The target was an S24 family peptidase from Gammaproteobacteria, possibly a single domain of it.

Target sequence: MPPEDELPLDLKELIEKETTGSCGEAELFALQVLDDSMEPEFAKGCIIVIDPTGIIRNGSFVLAQLDDGELIFRQLLVQEDRYYLKPMRSRYETIEIPDLDRIKGVIVQRAGTRRSYHKHYD

Starting nanobody, numbered sequentially along the chain: QVQLVESGGGLVQPGRSLRLSCAASGYTNVRFGMAWYRQAPGKQRELVASIFINGSTNYADSVKGRFTISRDNGKNTVYLQMNSLKPEDTAVYYCNVEGYDYWGQGTQVTVSS

Predicted structure:
Amino acid sequence: MPPEDELPLDLKELIEKETTGSCGEAELFALQVLDDSMEPEFAKGCIIVIDPTGIIRNGSFVLAQLDDGELIFRQLLVQEDRYYLKPMRSRYETIEIPDLDRIKGVIVQRAGTRRSYHKHYD
Amino acid sequence: QVQLVESGGGLVQPGRSLRLSCAASGYTNVRFGMAWYRQAPGKQRELVASIFINGSTNYADSVKGRFTISRDNGKNTVYLQMNSLKPEDTAVYYCNVEGYDYWGQGTQVTVSS
Repeated sequence: MPPEDELPLDLKELIEKETTGSCGEAELFALQVLDDSMEPEFAKGCIIVIDPTGIIRNGSFVLAQLDDGELIFRQLLVQEDRYYLKPMRSRYETIEIPDLDRIKGVIVQRAGTRRSYHKHYD
Repeated sequence: QVQLVESGGGLVQPGRSLRLSCAASGYTNVRFGMAWYRQAPGKQRELVASIFINGSTNYADSVKGRFTISRDNGKNTVYLQMNSLKPEDTAVYYCNVEGYDYWGQGTQVTVSS
């Protein structure tokens, strides 16, 4: 087994625990962040865990569907009944979406190679 | 929507090599774990190789040492390098997103003298 302070993350176990559990329960899934658009909160290469049934709030980190059907990881900004997908780095553009049906899941965990990087989001 | 496209199959002689590719689209700045399965006529689909999002791999016993799964840096593309092909490797090969019901259309591999 690897040294004790390294991330003992078993991504298959994490997914299986949530996806093969109770009948009718929404499945959590894990994705890897590929770019720096959500730094510093989400480092490029980190793991995010998504809850498709998570409660959507202003400021939630979300997996959202764009007009062309592509999925993107951003932060939801709700402003005057308008909805925006905001990056955390300014060189990326903010995208307006027409409604919350575009939100396909809420990020509920962040993980990396060290336990200190693991964070839960409400 | 998420789409998976397999390519690289064909007819080859025993002992030869092929490299399969699976391109996943429909995600902009994230990636997922992927796997290769195969199905021969009249048989059940079986796992061949998988690569998890953290990069760890798993192989069926029947292909260990001959097949290698790998992925593109920064993209949702995976490869299956198939060396020392045998007639029993003849099948339609499918890629799949690990843990989800997303499948490609498959690519035929036929190993015959």

Every structure and binding effect here was predicted by computer rather than measured.

In round 1, the predicted effect of R31V and F32L, both in CDR1, was detrimental. Binder R31 had hydrogen-bonded to target Q32 and leaned on target L34, while binder F32 rested against target L31. With both side chains shortened, the complex could not be modelled reliably, and we could not tell which mutation mattered.

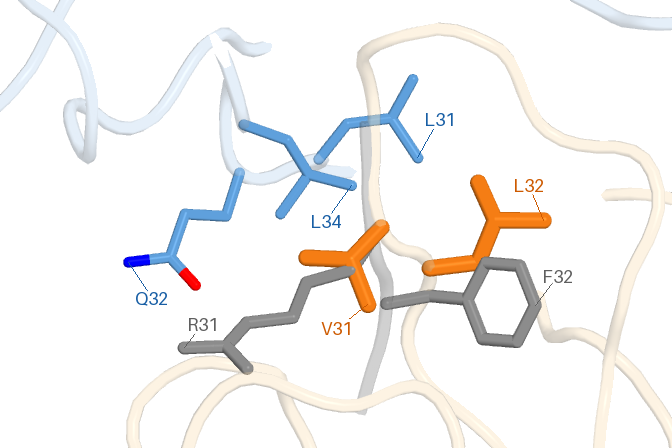
R31V and F32L near target L31, Q32 and L34, with old side chains gray, new ones orange and target residues blue. Throughout, dashed lines are the polar contacts of just the one model drawn; the discussion ignores those that don't recur across predictions.

Round 2 brought N54W in CDR2 and Y100L in CDR3, and the modelled grip was tighter. Binder N54 had met only target L11. Tryptophan spread across target L7 and the helix residues K12, I15 and E16, hydrogen-bonding to E16, as suits a broad ring with an NH donor. Leucine kept the tyrosine's contact with target F29 and added L63. Either could have helped, and the pair became our baseline.

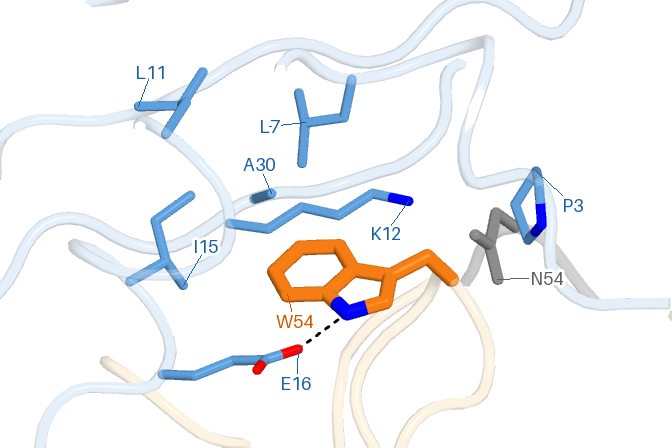
N54W among target L7, L11, K12, I15 and E16.

Relative to that baseline, round 3's W54V and L100F were predicted to bind worse. Valine gave up the tryptophan's helix contacts and reached only target L11. Phenylalanine retained target F29 and L63 and added L71, so the smaller residue at 54 seemed the likelier cause.

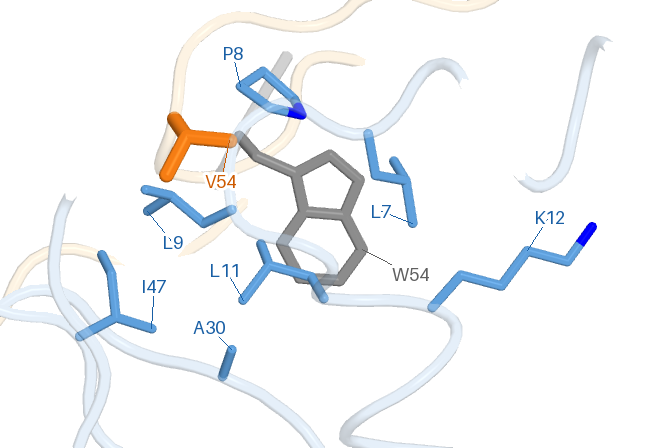
W54V near target L7, L11 and K12.

In round 4, computed affinity following S56F in CDR2 turned out lower. Serine had hydrogen-bonded to target E16, which phenylalanine cannot do. The ring settled against target P8, and binder W54 lost target L7 and K12, suggesting that the added bulk disturbed its neighbor.

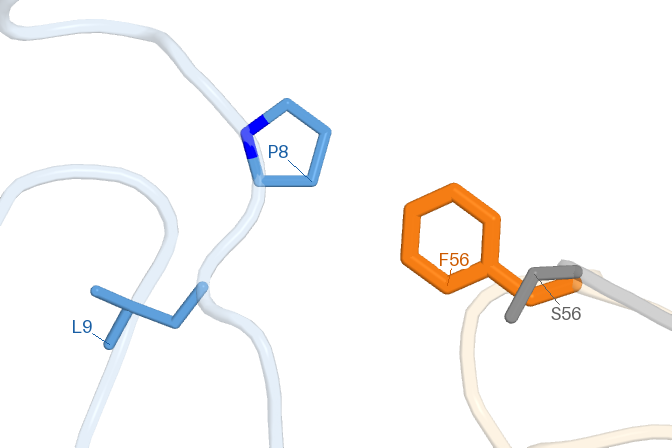
S56F near target P8 and L9, with the old binder overlaid on the new pose.

Engineered into the baseline in round 5, N29D greatly loosened predicted binding. This CDR1 asparagine had hydrogen-bonded to target D35, S37 and the F73 backbone, while its own backbone paired with target L34. Aspartate left no trustworthy model of the complex. It is similar in size, but it probably failed by removing a hydrogen-bond donor and putting negative charge beside D35.

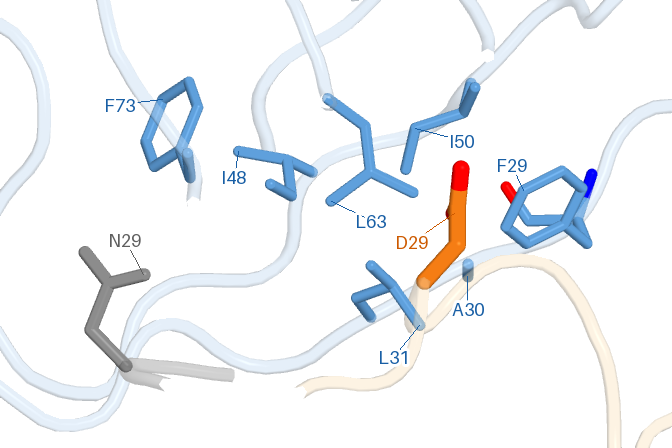
N29D overlaid on the earlier pose, with target F29, L31, L63 and F73.

In round 6, the computed effect of G99L and Y102S in CDR3 was unfavorable. Glycine had only grazed target F29, whereas leucine lay against F29 and L31, but binder L100 then lost target F29 and L63. Serine also forfeited the tyrosine's hydrogen bond to target Q65 and its contact with L71. Either loss might have counted.

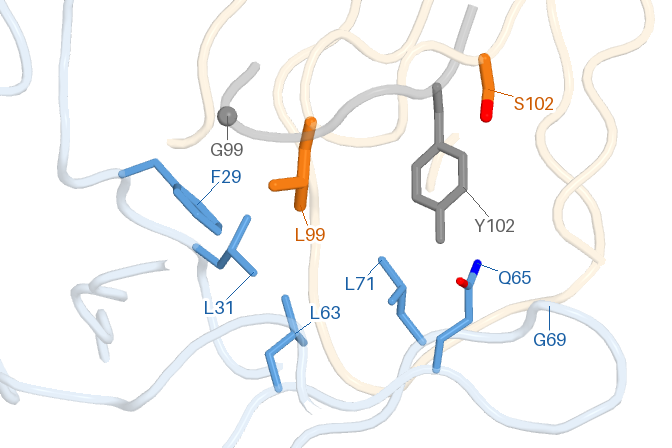
G99L and Y102S near target F29, L31, Q65 and L71.

Round 7's variant, S56G with N58I in CDR2, had a looser predicted grip. Binder position 58 made no lasting contact as either residue. Glycine removed the serine's hydrogen bond to target E16, the same bond lost in round 4, which made it a plausible cause.

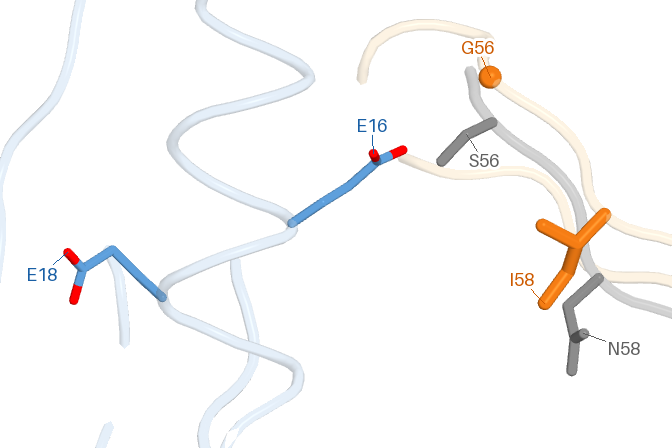
S56G and N58I near target E16 and E18.

Round 8 tested G99L alone, and the prediction was weaker binding than the baseline. Leucine again pressed against target F29, and binder L100 again lost target L63. Glycine may leave the loop room to seat its neighbor.

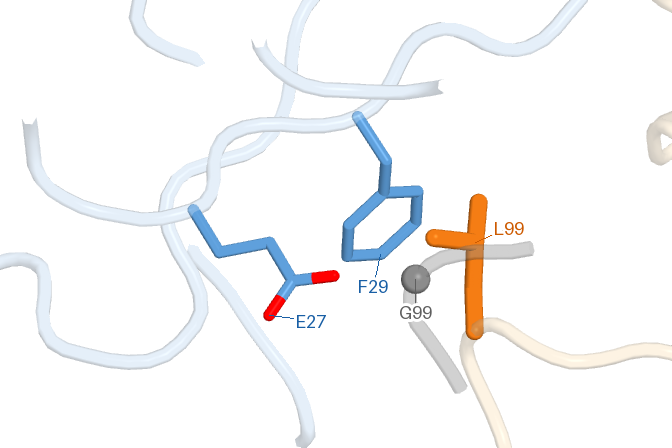
G99L beside target E27 and F29.

In round 9, predicted affinity following I53Y in CDR2 dropped. Isoleucine had nestled among target A30, L31, Q32 and I47. Tyrosine kept these and hydrogen-bonded to the A30 backbone, but the binder shifted, and its W54 lost target K12 and I15. The ring was probably too large to fit without that displacement.

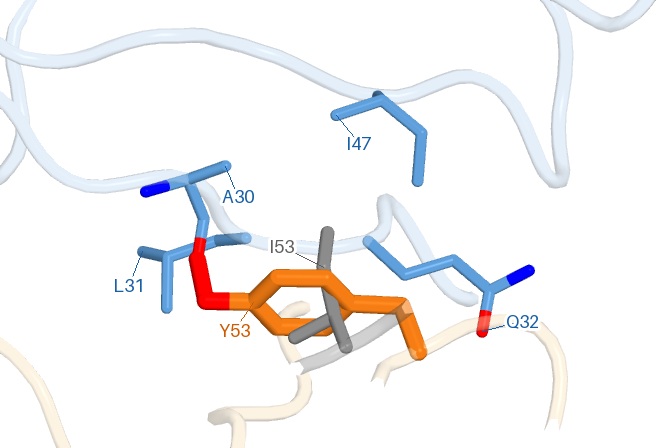
I53Y among target A30, L31, Q32 and I47.

Introduced in round 10, T28S in CDR1 and W54D loosened modelled binding. Serine kept the threonine's contact with target I72 and added hydrogen bonds to target E70 and L71. Aspartate merely brushed target K12, abandoning the rest of the tryptophan's patch. As with valine, losing the large ring probably dominated.

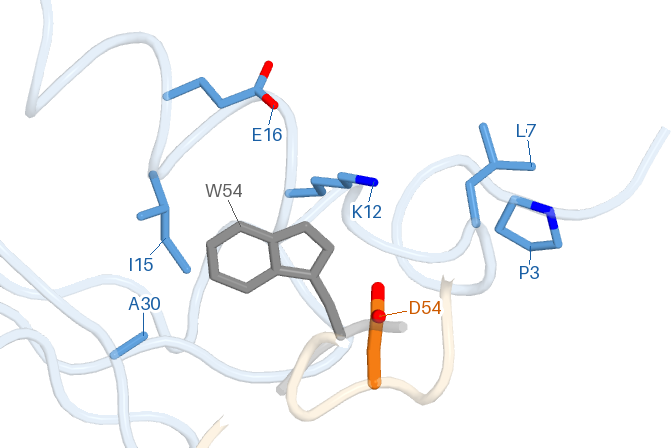
W54D near target L7, K12, I15 and E16.

In round 11, the predicted effect of R31M was strongly favorable. Methionine kept the backbone pairing with target Q32 and the contact with L34, and lay along Q32 in place of arginine's side-chain hydrogen bond. Binder N29 also came to rest on target F73, although binder F32 lost target L31 and L71. An uncharged chain may suit this spot because it is cheaper to shield from water. This became the baseline.

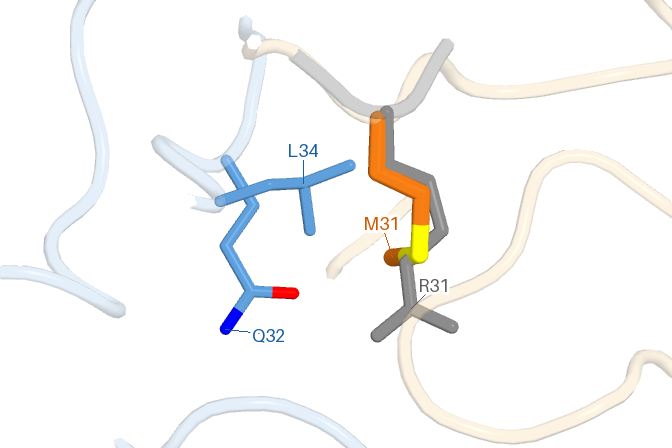
R31M against target Q32 and L34.

Round 12's variant, T28N with G33P in CDR1, had a looser computed grip. Asparagine preserved the threonine's links to target E70, L71 and I72, and proline, like glycine, hardly met the target. Binder F52 lost target I15 and E16, perhaps because proline constrained the backbone, but the local contacts offered no clear explanation.

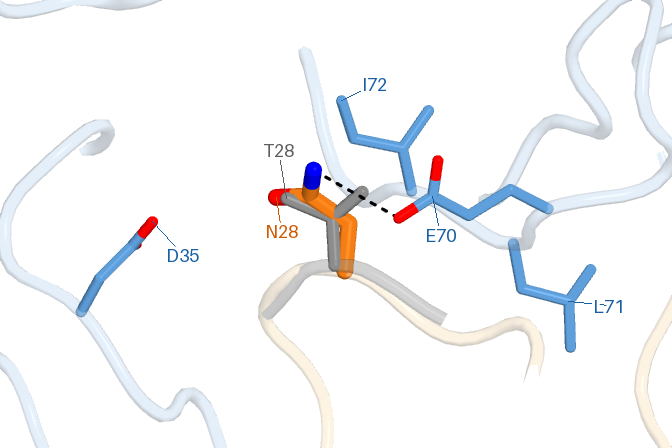
T28N beside target E70, L71 and I72.

Relative to the baseline, round 13's E98Y and G99L in CDR3 were expected to bind worse. Tyrosine touched target T19 just as glutamate had, and leucine again lay on target F29. The contacts did not explain the decline, though every variant carrying G99L had now fallen short.

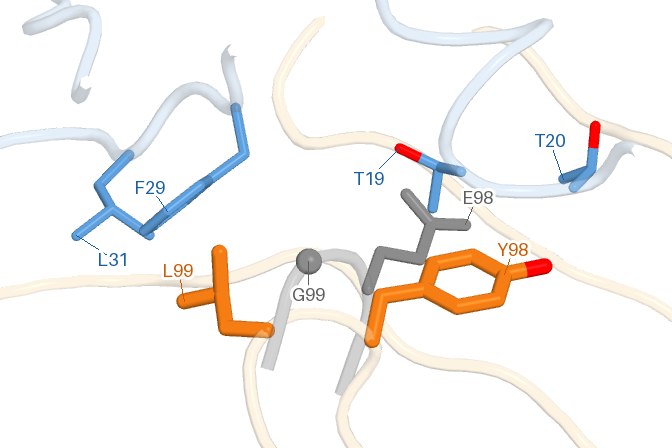
E98Y and G99L near target T19 and F29.

In round 14, predicted affinity following T28I and M31L was essentially unchanged. Isoleucine lost the threonine's hydrogen bond to target E70 but still touched E70 and I72 and paired with the L71 backbone. Leucine reproduced methionine's contacts with target Q32 and L34. Both positions seemed to have some latitude, and we kept the baseline.

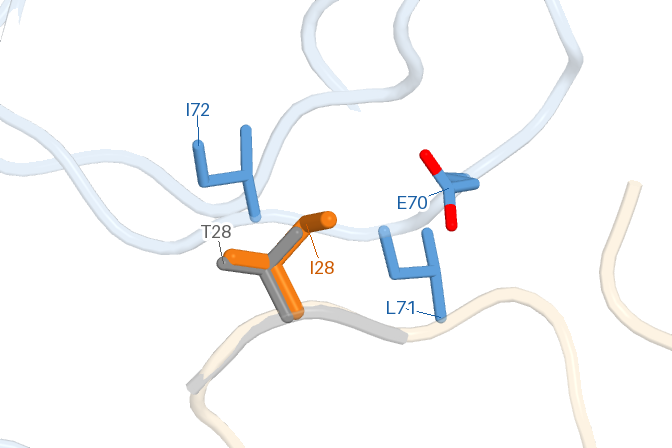
T28I beside target E70, L71 and I72.

Added in round 15, Y27I in CDR1 and L100I tightened predicted binding. Position 27 only skimmed the target before and after, and I100 kept target F29 while losing L63. The gains lay elsewhere: binder T28 added a hydrogen bond to the target L71 backbone, binder V30 met target F73, and binder F32 regained target L31. CDR1 may have seated better, though neither mutation could be credited alone. Both entered the baseline.

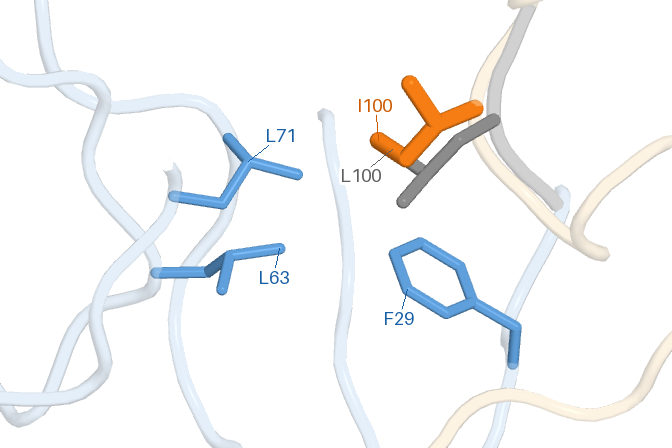
L100I near target F29, L63 and L71.

In round 16, the modelled effect of N29G and F52L was detrimental. Glycine kept the backbone pairing with target L34 but lost the asparagine's bonds to D35, S37 and F73. Leucine, in CDR2, held target E16 while trading I15 for T19. Given round 5, the missing amide was the likelier cause.

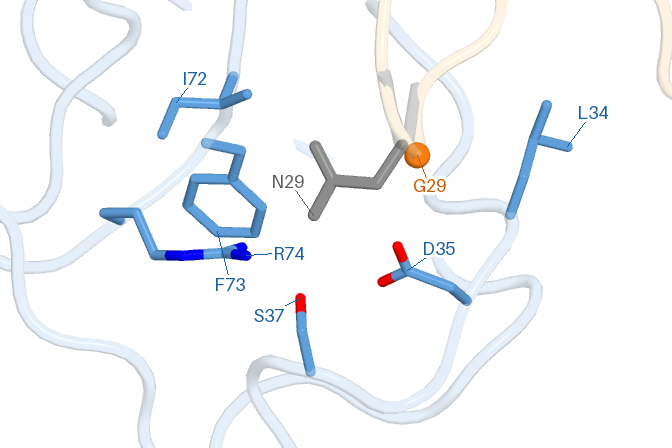
N29G near target L34, D35, S37 and F73.

The best design came from round 15 and carried Y27I, R31M, N54W and Y100I. It had a confidently modelled interface and was predicted to bind far better than the start.

Final sequence: QVQLVESGGGLVQPGRSLRLSCAASGITNVMFGMAWYRQAPGKQRELVASIFIWGSTNYADSVKGRFTISRDNGKNTVYLQMNSLKPEDTAVYYCNVEGIDYWGQGTQVTVSS

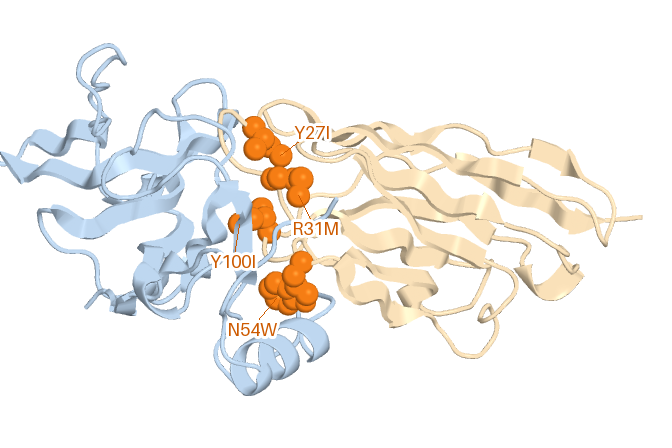
The final complex, with the target pale blue, the binder pale orange and side chains that differ from the start as orange spheres.

So what did this target want? The predictions favored a CDR1 whose backbone paired with target L71, L34 and Q32. Within it, they favored asparagine at binder position 29, facing target D35 and S37, and a nonpolar chain at 31 along target Q32 and L34. Methionine gave the clearest single gain there, and leucine appeared tolerated.

In CDR2, they favored a compact hydrophobe at 53 against target A30, L31 and I47, tryptophan at 54 across the helix, and serine at 56 bonding to target E16. In CDR3, the preferred designs kept glycine at 99, an aliphatic residue at 100 on target F29, and tyrosine at 102 reaching target Q65.

The predictions argued against negative charge or a missing side chain at binder position 29, small residues at 54, and added bulk at 53, 56 or 99, where a new contact often came at a neighbor's expense.